Mutating a nanobody against RimM

The starting design is a nanobody modelled with all three of its binding loops (CDRs) against a largely nonpolar surface of ribosome maturation factor RimM from Corynebacterium efficiens. Every structure and binding effect here is a computed prediction, not a measurement.

Target sequence: MTTELQIGRVIKSHGIRGEVVVEVTTDDPDIRYAPGEVLHGRQTGREHTLTIDTARAHQGRLLIKFEEIPDRTAADSLRGTRFFAPPLEREDDEEGFYDHELEGLRIIHDGADIGVVTGVMHGPAGEILEVELTSGKEVLIPFVHAIVPEVDLEAGTATITPPDGLLDL

Starting design: EVKLVESGGGLVQPGGSLRLSCAASGFGIVLYSMGWYRQTPGKQRDLVADITFLGTTNYGDSVKGRFTISRDNTKNTVYLQMNSLKPEDTAVYYCAAIFYINPSEEYWGQGTQVTVSS

Predicted starting complex, target first:
């Protein structure tokens, strides 16, 4: 497995010491952004290898200082950089779901059962639920907290908050 | 065939406005983060603005407060509203799409020229 997962994106610089504000797109930020972790960054036409010096929570995002980024000018040059990391080795029962646990879940939208998960599409940066709506139409639902805030394996349901256009395809 | 087509560029006086559109065909943008980049001759493409598949926006410092990115997933189109245009905004503007679960999957348009000149 040589896949890499997107774990965040640089929004802007912060302060004069080379800190950046990072929008987090991983469920494991404490592991991914721990001091000493090496991140692979991708920016249009450029690649970066950056080492976490410090990372702390700030207003729903992370403030990160990289060892290689000494000042605001260098930090500004990173705007829009997407960070990638290899998949984590983790215990199966921590926070992940097996495909078979997701397949067969009923999809709840606005309190109504609208369909069933028929499969899971995997990629280096995450998963997409394959869903058959009760109409028979197939849709793809990104398996992220912002869109799938709740999975209840005991009830056999997954609750969704889809963006406009997601269910129309 | 996957395609991104930019439109709305042109010649405009300083202080004027333009609205760029990027229409996608061959794929749905709902699962993609969309962005606008610009390039002047001899320089690298710079990020102007992007909008994630979740709707979160980000802007370059030189355009913040003047430009607005938006997306309309049902029309399969992303927009860039450019106000208070300056001569330094002159560039070729490119649309890009990045797939959520595989960020190495990138698509680029051919670009549209924006020229700000008195």
């Amino acid at each position: 497995m040589t896949t890499e997962l997107q774990i965040g994106r640089v929004i802007k610089s912060h302060g004069i010491r080379g800190e950046v504000v990072v929008e987090v797109t991983t469920d494991d930020p404490d592991i991914r952004y721990a001091p000493g972790e090496v991140l692979h960054g991708r920016q249009t036409g450029r690649e970066h290898t950056l080492t976490i010096d410090t990372a702390r929570a700030h207003q729903g995002r992370l403030l990160i200082k990289f060892e290689e980024i000494p000042d605001r000018t260098a930090a500004d040059s990173l705007r829009g950089t997407r960070f990638f990391a290899p998949p984590l080795e983790r215990e199966d029962d921590e926070e992940g779901f097996y495909d078979h646990e997701l397949e067969g879940l009923r999809i709840i939208h606005d309190g109504a059962d609208i369909g069933v998960v028929t499969g899971v599409m995997h990629g280096p940066a995450g998963e997409i639920l394959e869903v058959e709506l009760t109409s028979g139409k197939e849709v793809l639902i990104p398996f992220v907290h912002a869109i799938v805030p709740e999975v209840d394996l005991e009830a056999g349901t997954a609750t969704i908050t889809p963006p406009d256009g997601l269910l129309d395809l | 065939e996957v395609k991104l087509v930019e439109s709305g560029g042109g010649l405009v006086q300083p202080g004027g406005s333009l609205r760029l559109s990027c229409a996608a065909s061959g794929f749905g943008i709902v699962l993609y983060s969309m962005g606008w980049y610009r390039q002047t001759p001899g320089k690298q493409r710079d990020l102007v603005a992007d909008i994630t598949f979740l709707g979160t926006t980000n802007y370059g410092d030189s355009v913040k407060g003047r430009f607005t990115i938006s997306r309309d997933n049902t029309k399969n189109t992303v927009y860039l509203q450019m106000n208070s245009l300056k001569p330094e905004d002159t560039a070729v503007y490119y649309c890009a799409a990045i797939f959520y679960i595989n960020p190495s999957e990138e698509y680029w348009g051919q670009g549209t020229q924006v020229t700000v000149s008195s």

Numbering is sequential along each chain, not by antibody convention. The binder's V30 and L31 (CDR1) rest on target L140, P142, L166 and L169, and its F53 and L54 (CDR2) on target P142, V144, A146 and I147. Binder residues 99 to 103 (CDR3) follow the target from M121 to I128. Each round mutates the best design so far and is compared with it.

Round 1. Binder N58 has no stable partner, while F99 leans on target I128. What does N58Y/F99V do? Result: predicted affinity is much lower, and no reliable pose emerges. Valine may be too short to replace the ring, though the new tyrosine could also interfere.

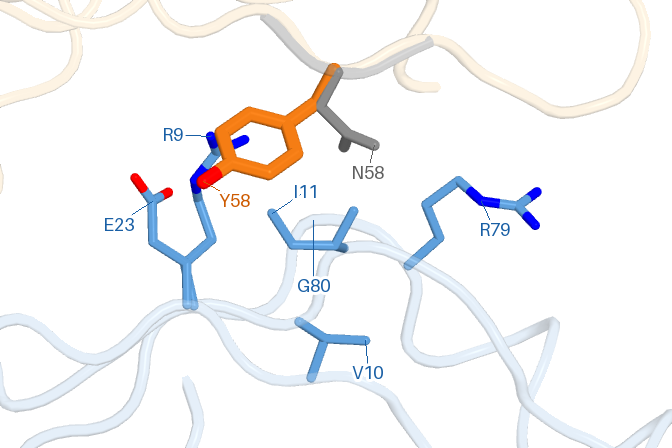
N58Y is overlaid on the earlier pose near target R9, E23 and R79, with the old side chain gray, the new orange and target residues blue. Each close-up shows one of several predicted models, with close polar atoms joined by dashes; a bond that most other predictions lack is treated as absent in the text.

Round 2. What if F99, on target I128, keeps its ring and its noncontacting neighbor shrinks, in I98V/F99Y? Result: predicted affinity is about the same, so the starting design stays. Y99 grazes target L140, and the pose shifts: binder Y100, for example, trades target I128 and V144 for A125. Gains and losses may cancel.

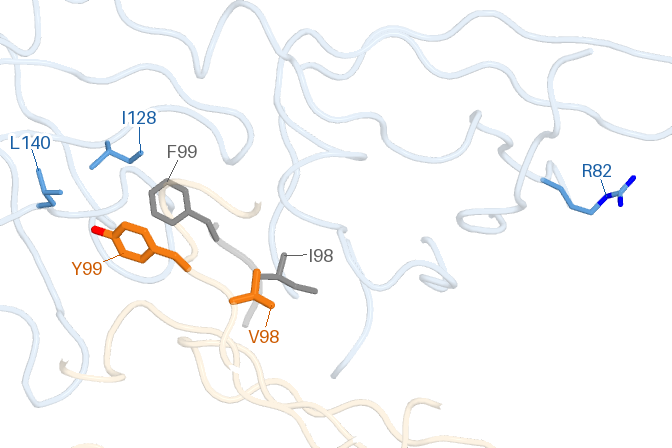
I98V/F99Y is shown with target R82, I128 and L140.

Round 3. Binder L54 covers target A146 and I147, and binder P103 meets A125. How does L54V/P103I fare? Result: it is predicted to weaken binding greatly. The binder's placement becomes uncertain, perhaps because valine has less reach or because CDR3 loses proline's rigidity.

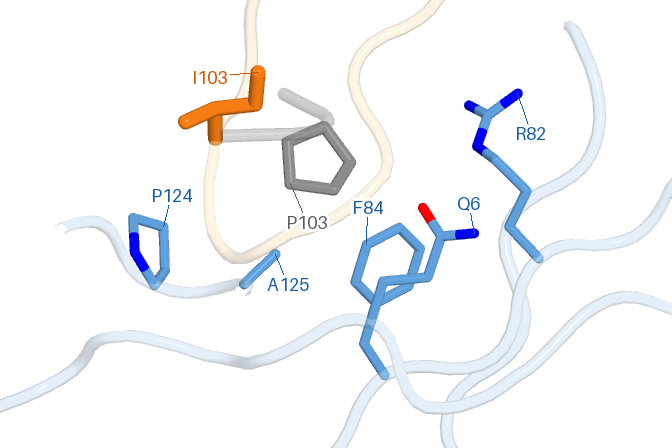
P103I is overlaid on the earlier pose near target Q6, P124 and A125.

Round 4. Binder Y100 touches target I128, P142 and V144. Binder I101 nestles among target M121, G123 and G126 to I128, with a backbone-to-backbone hydrogen bond to A125. What follows from Y100W/I101E? Result: predicted affinity decreases, with no dependable pose. Burying glutamate's charge is probably costly, and tryptophan's bulk may contribute.

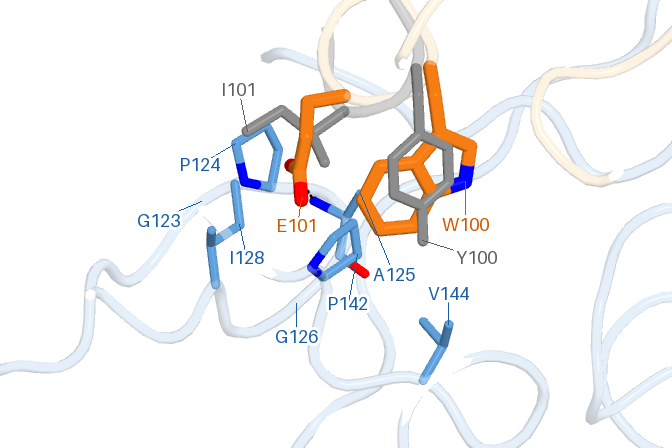
Y100W/I101E appears with target A125, I128, P142 and V144.

Round 5. Binder I98 lacks a lasting contact, and N102 lies against target P124. What happens with I98T/N102T? Result: predicted affinity hardly changes, and neither mutation is kept. In a shifted pose, T102 only brushes target G123 and P124, suggesting that asparagine is not essential.

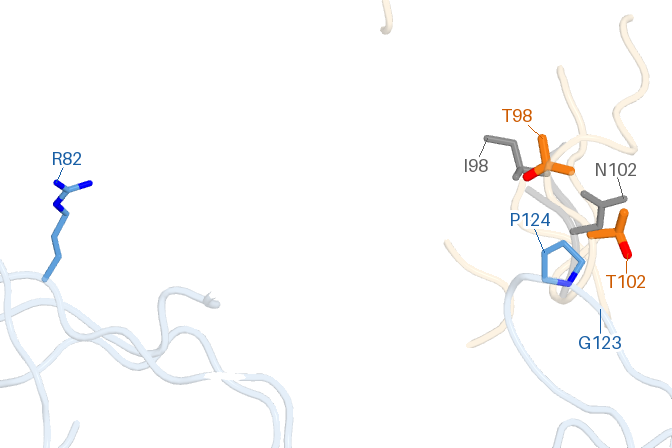
I98T/N102T is drawn with target R82, G123 and P124.

Round 6. How does F99P/S104T do, replacing the ring on target I128 and a serine with no regular partner? Result: predicted affinity decreases sharply, leaving the pose unresolved. Proline removes the aromatic surface and restricts the backbone, and either could disturb CDR3, although S104T may share responsibility.

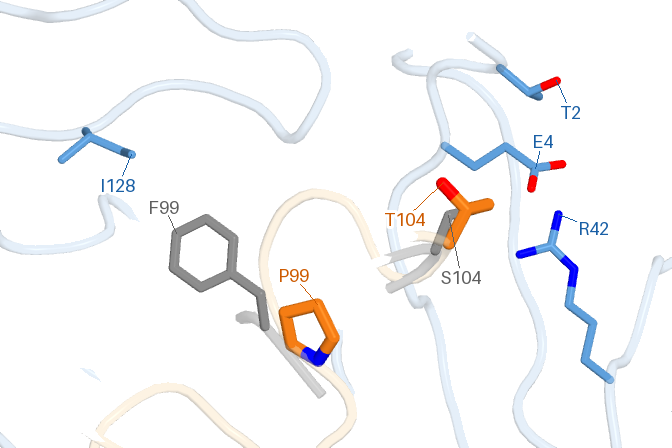
F99P/S104T is shown with target T2, E4, R42 and I128.

Round 7. F99I/I101V keeps two binder residues hydrophobic, one on target I128 and the other along M121 to I128. What is the effect? Result: predicted affinity is far lower, and the binder cannot be placed reliably. Shape and reach seem to matter beyond hydrophobicity at one or both positions.

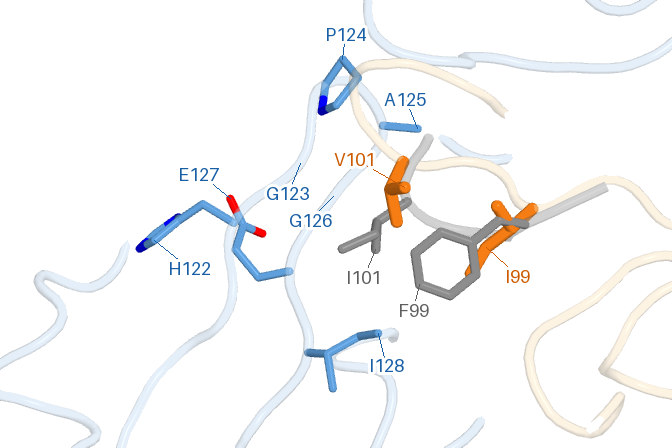
F99I/I101V is overlaid on the earlier pose beside target H122 to I128.

Round 8. Binder F53 sits on target P142 and V144, while S104 has no consistent contact. What comes of F53W/S104T? Result: the pair is predicted to weaken binding, and the pose is uncertain. The larger ring may fit poorly, but S104T, also present in round 6, cannot be cleared.

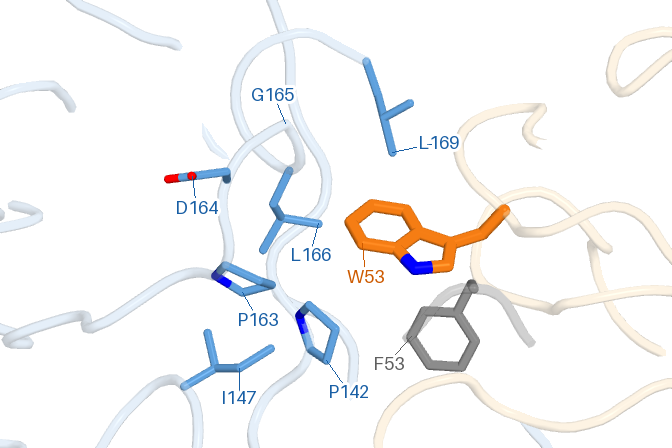
F53W appears with target P142, I147, P163 and L166.

Round 9. Binder V30 touches target L166 and L169, and I98 has no steady partner. What if both become charged, in V30K/I98D? Result: predicted affinity is much lower, without a trustworthy pose. Lysine probably suits the leucine patch badly, and aspartate may unsettle the base of CDR3.

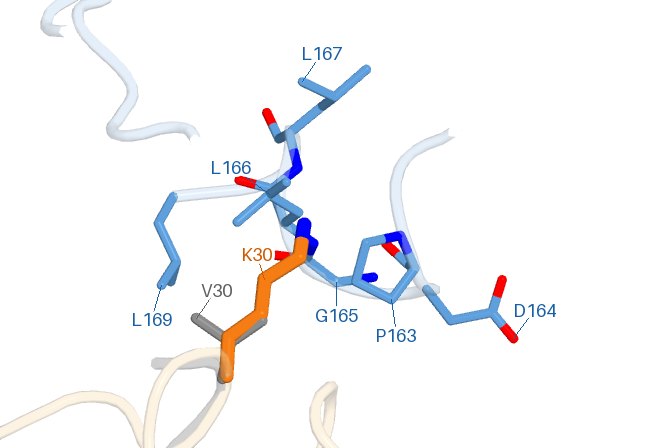
V30K is overlaid on the earlier pose near target D164, L166 and L169.

Round 10. What about I98W/I101N, which enlarges a noncontacting residue and puts an amide where isoleucine meets target M121 and I128? Result: predicted affinity decreases steeply, and no clear pose is found. Asparagine may lack hydrogen-bond partners in this niche, or tryptophan may crowd the loop.

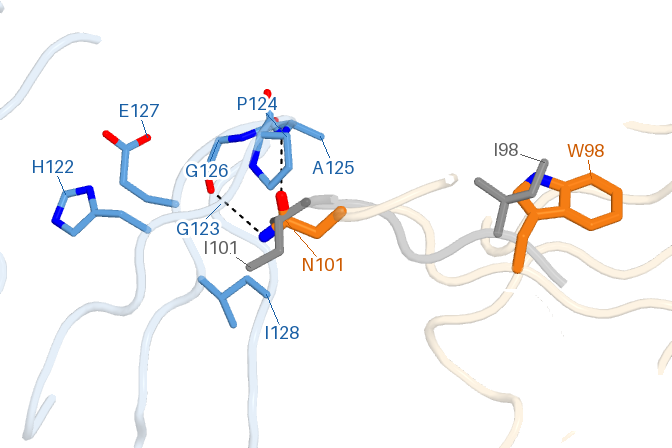
I98W/I101N is drawn with target H122 to I128.

Round 11. Binder L31 rests on target L140 and P142, and Y100 spans target I128, P142 and V144. How does L31V/Y100D compare? Result: it is predicted to weaken binding severely. With the pose undetermined, a plausible explanation is lost nonpolar coverage plus a charge facing hydrophobic residues.

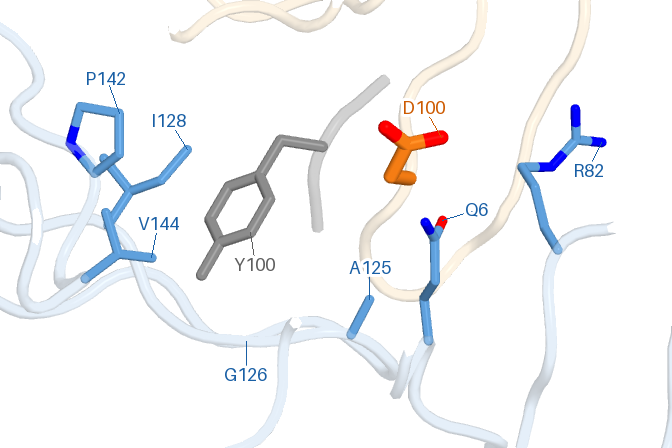
Y100D is overlaid on the earlier pose near target I128, P142 and V144.

Round 12. Binder F53 covers target P142 and V144, whereas Y59 makes no sustained contact. Where does F53E/Y59Q lead? Result: predicted affinity is far lower, and the placement is unreliable. Glutamate is probably a poor substitute for a ring on this oily surface, though its effect is not isolated.

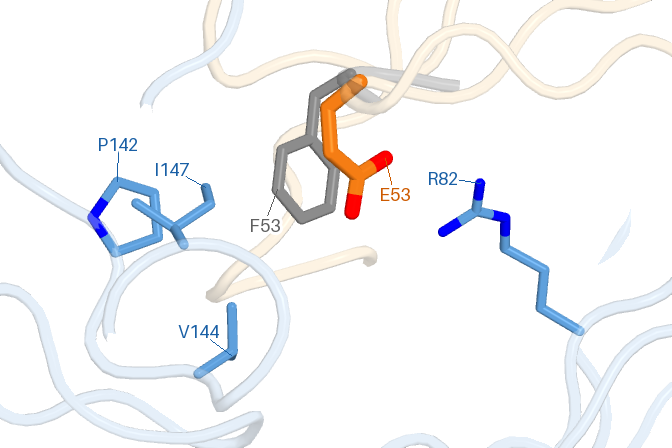
F53E is shown with target R82, P142, V144 and I147.

Round 13. Binder V30 lies on target L166 and L169, and I101 along target M121 to I128. What does V30Y/I101L do? Result: predicted affinity is higher, and both mutations are carried forward. The pose shifts, with Y30 touching target L140 and L169. L101 retains isoleucine's contacts and adds target H122, while binder Y100 gains a hydrogen bond to the target's E127 backbone. Tyrosine's reach, leucine's different branching or both may improve the fit.

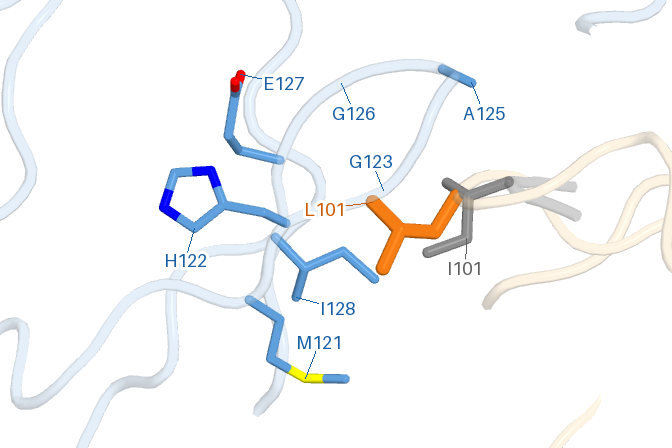
I101L appears with target M121, H122, A125 and I128.

Round 14. Binder Y100 now bonds to target E127 besides touching I128, P142 and V144, and Y59 still lacks a partner. What follows from Y59N/Y100G? Result: predicted affinity decreases greatly, with no settled pose. Glycine removes the side chain and may loosen CDR3, making it the likelier cause.

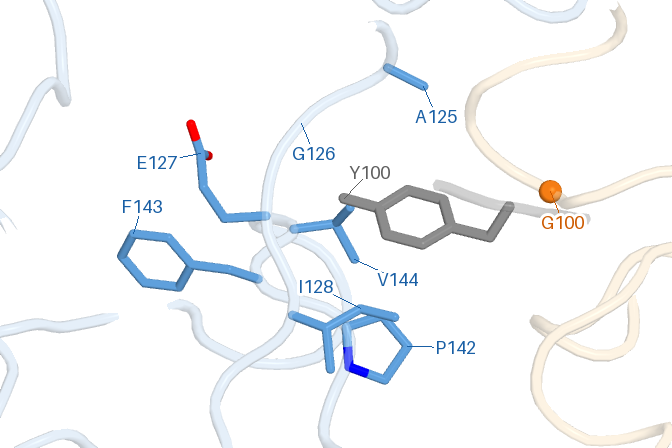
Y100G is overlaid on the earlier pose near target E127, I128 and P142.

Round 15. Binder D50 forms a salt bridge with target R9 but lies near the like-charged E23, and binder N102 touches P124. How does D50F/N102Y fare? Result: predicted affinity is essentially unchanged, and the pair is dropped. F50 has no stable contact. Y102 meets target G123 and P124 and hydrogen-bonds to the H122 backbone, while binder N73 bonds to the target's D164 backbone. These gains and reduced repulsion may offset the lost bridge.

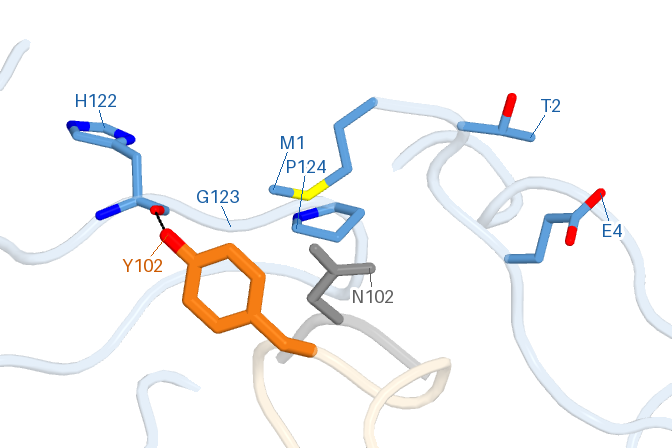
N102Y is drawn with target H122, G123 and P124.

Round 16. What happens when D50E/L101F lengthens the acid paired with target R9 and enlarges the leucine lying along target M121 to I128? Result: predicted affinity is much lower, and the pose is in doubt. Phenylalanine may overfill the niche, or glutamate may sit awkwardly near target E23.

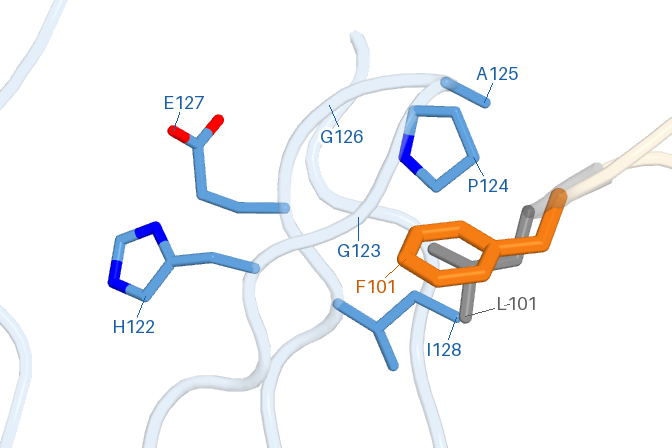
L101F is shown beside target H122 to I128.

Round 17. Binder Y100 engages target E127, I128, P142 and V144, and E106 forms a salt bridge with target R82. What is the effect of Y100V/E106Y? Result: it is predicted to weaken binding substantially, and no convincing pose remains. Losing the ring, its hydrogen bond or the charge pair could each contribute.

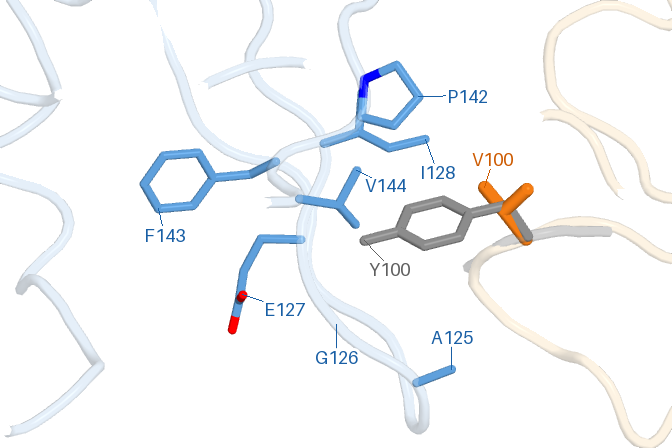
Y100V is overlaid on the earlier pose near target E127, I128 and V144.

Round 18. Neither binder G28 in CDR1 nor T56 in CDR2 holds a steady contact with the target. What comes of G28P/T56V? Result: predicted affinity increases greatly, and both mutations are kept. Neither new residue gains a partner, but framework N73 now rests on target D164 and hydrogen-bonds to its backbone. Contacts alone do not explain the gain, since that bond also appears in round 15. Proline may stiffen CDR1, or valine may steady CDR2.

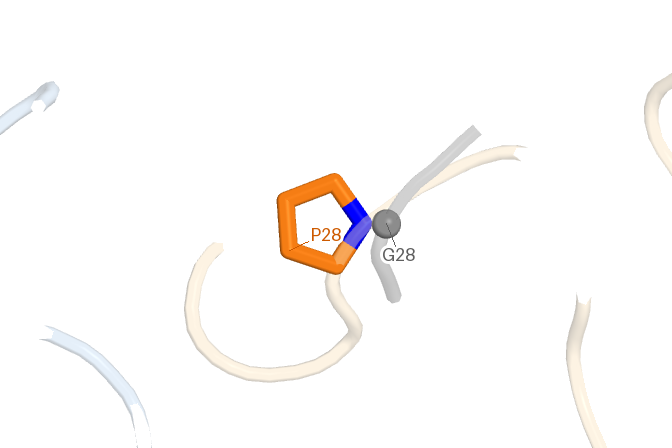
G28P is shown with no target residue close enough to draw.

The best design overall carries G28P/V30Y/T56V/I101L, with a confidently modelled interface and predicted affinity far higher than at the start.

Final design: EVKLVESGGGLVQPGGSLRLSCAASGFPIYLYSMGWYRQTPGKQRDLVADITFLGVTNYGDSVKGRFTISRDNTKNTVYLQMNSLKPEDTAVYYCAAIFYLNPSEEYWGQGTQVTVSS

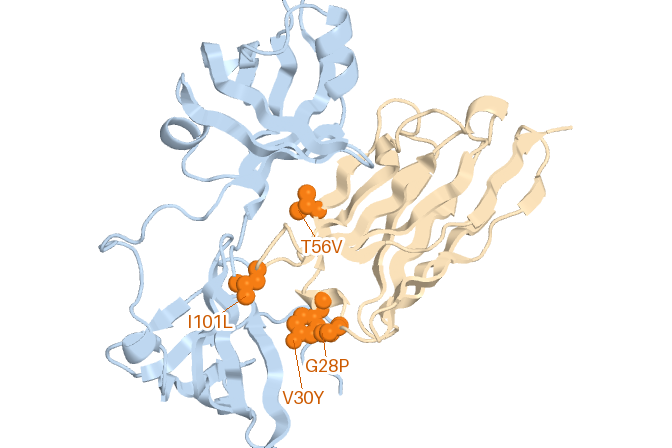
The final complex has the target in pale blue and the binder in pale orange, with mutated side chains as orange spheres.

The predictions favor a closely fitted hydrophobic surface, though paired mutations make each single preference an inference. In CDR3, they favor an aromatic ring at 99, tyrosine at 100 across target I128, P142 and V144, and leucine at 101, its backbone bonded to target A125. In CDR1, the favored Y30 ends up against target L140, P163 and L166, hydrogen-bonded to the L140 backbone, while binder L31, F53 and L54 cover the patch from target L140 to I147. Salt bridges from binder D50 and E106 to target R9 and R82 flank this core, though the first appears replaceable. Position 102 tolerates variety, and proline at 28 with valine at 56 is favored without direct contact. The changes to avoid, by these predictions, are charges at 30, 53, 100 or 101, loss of the rings at 99 and 100, and a smaller, polar or aromatic side chain at 101.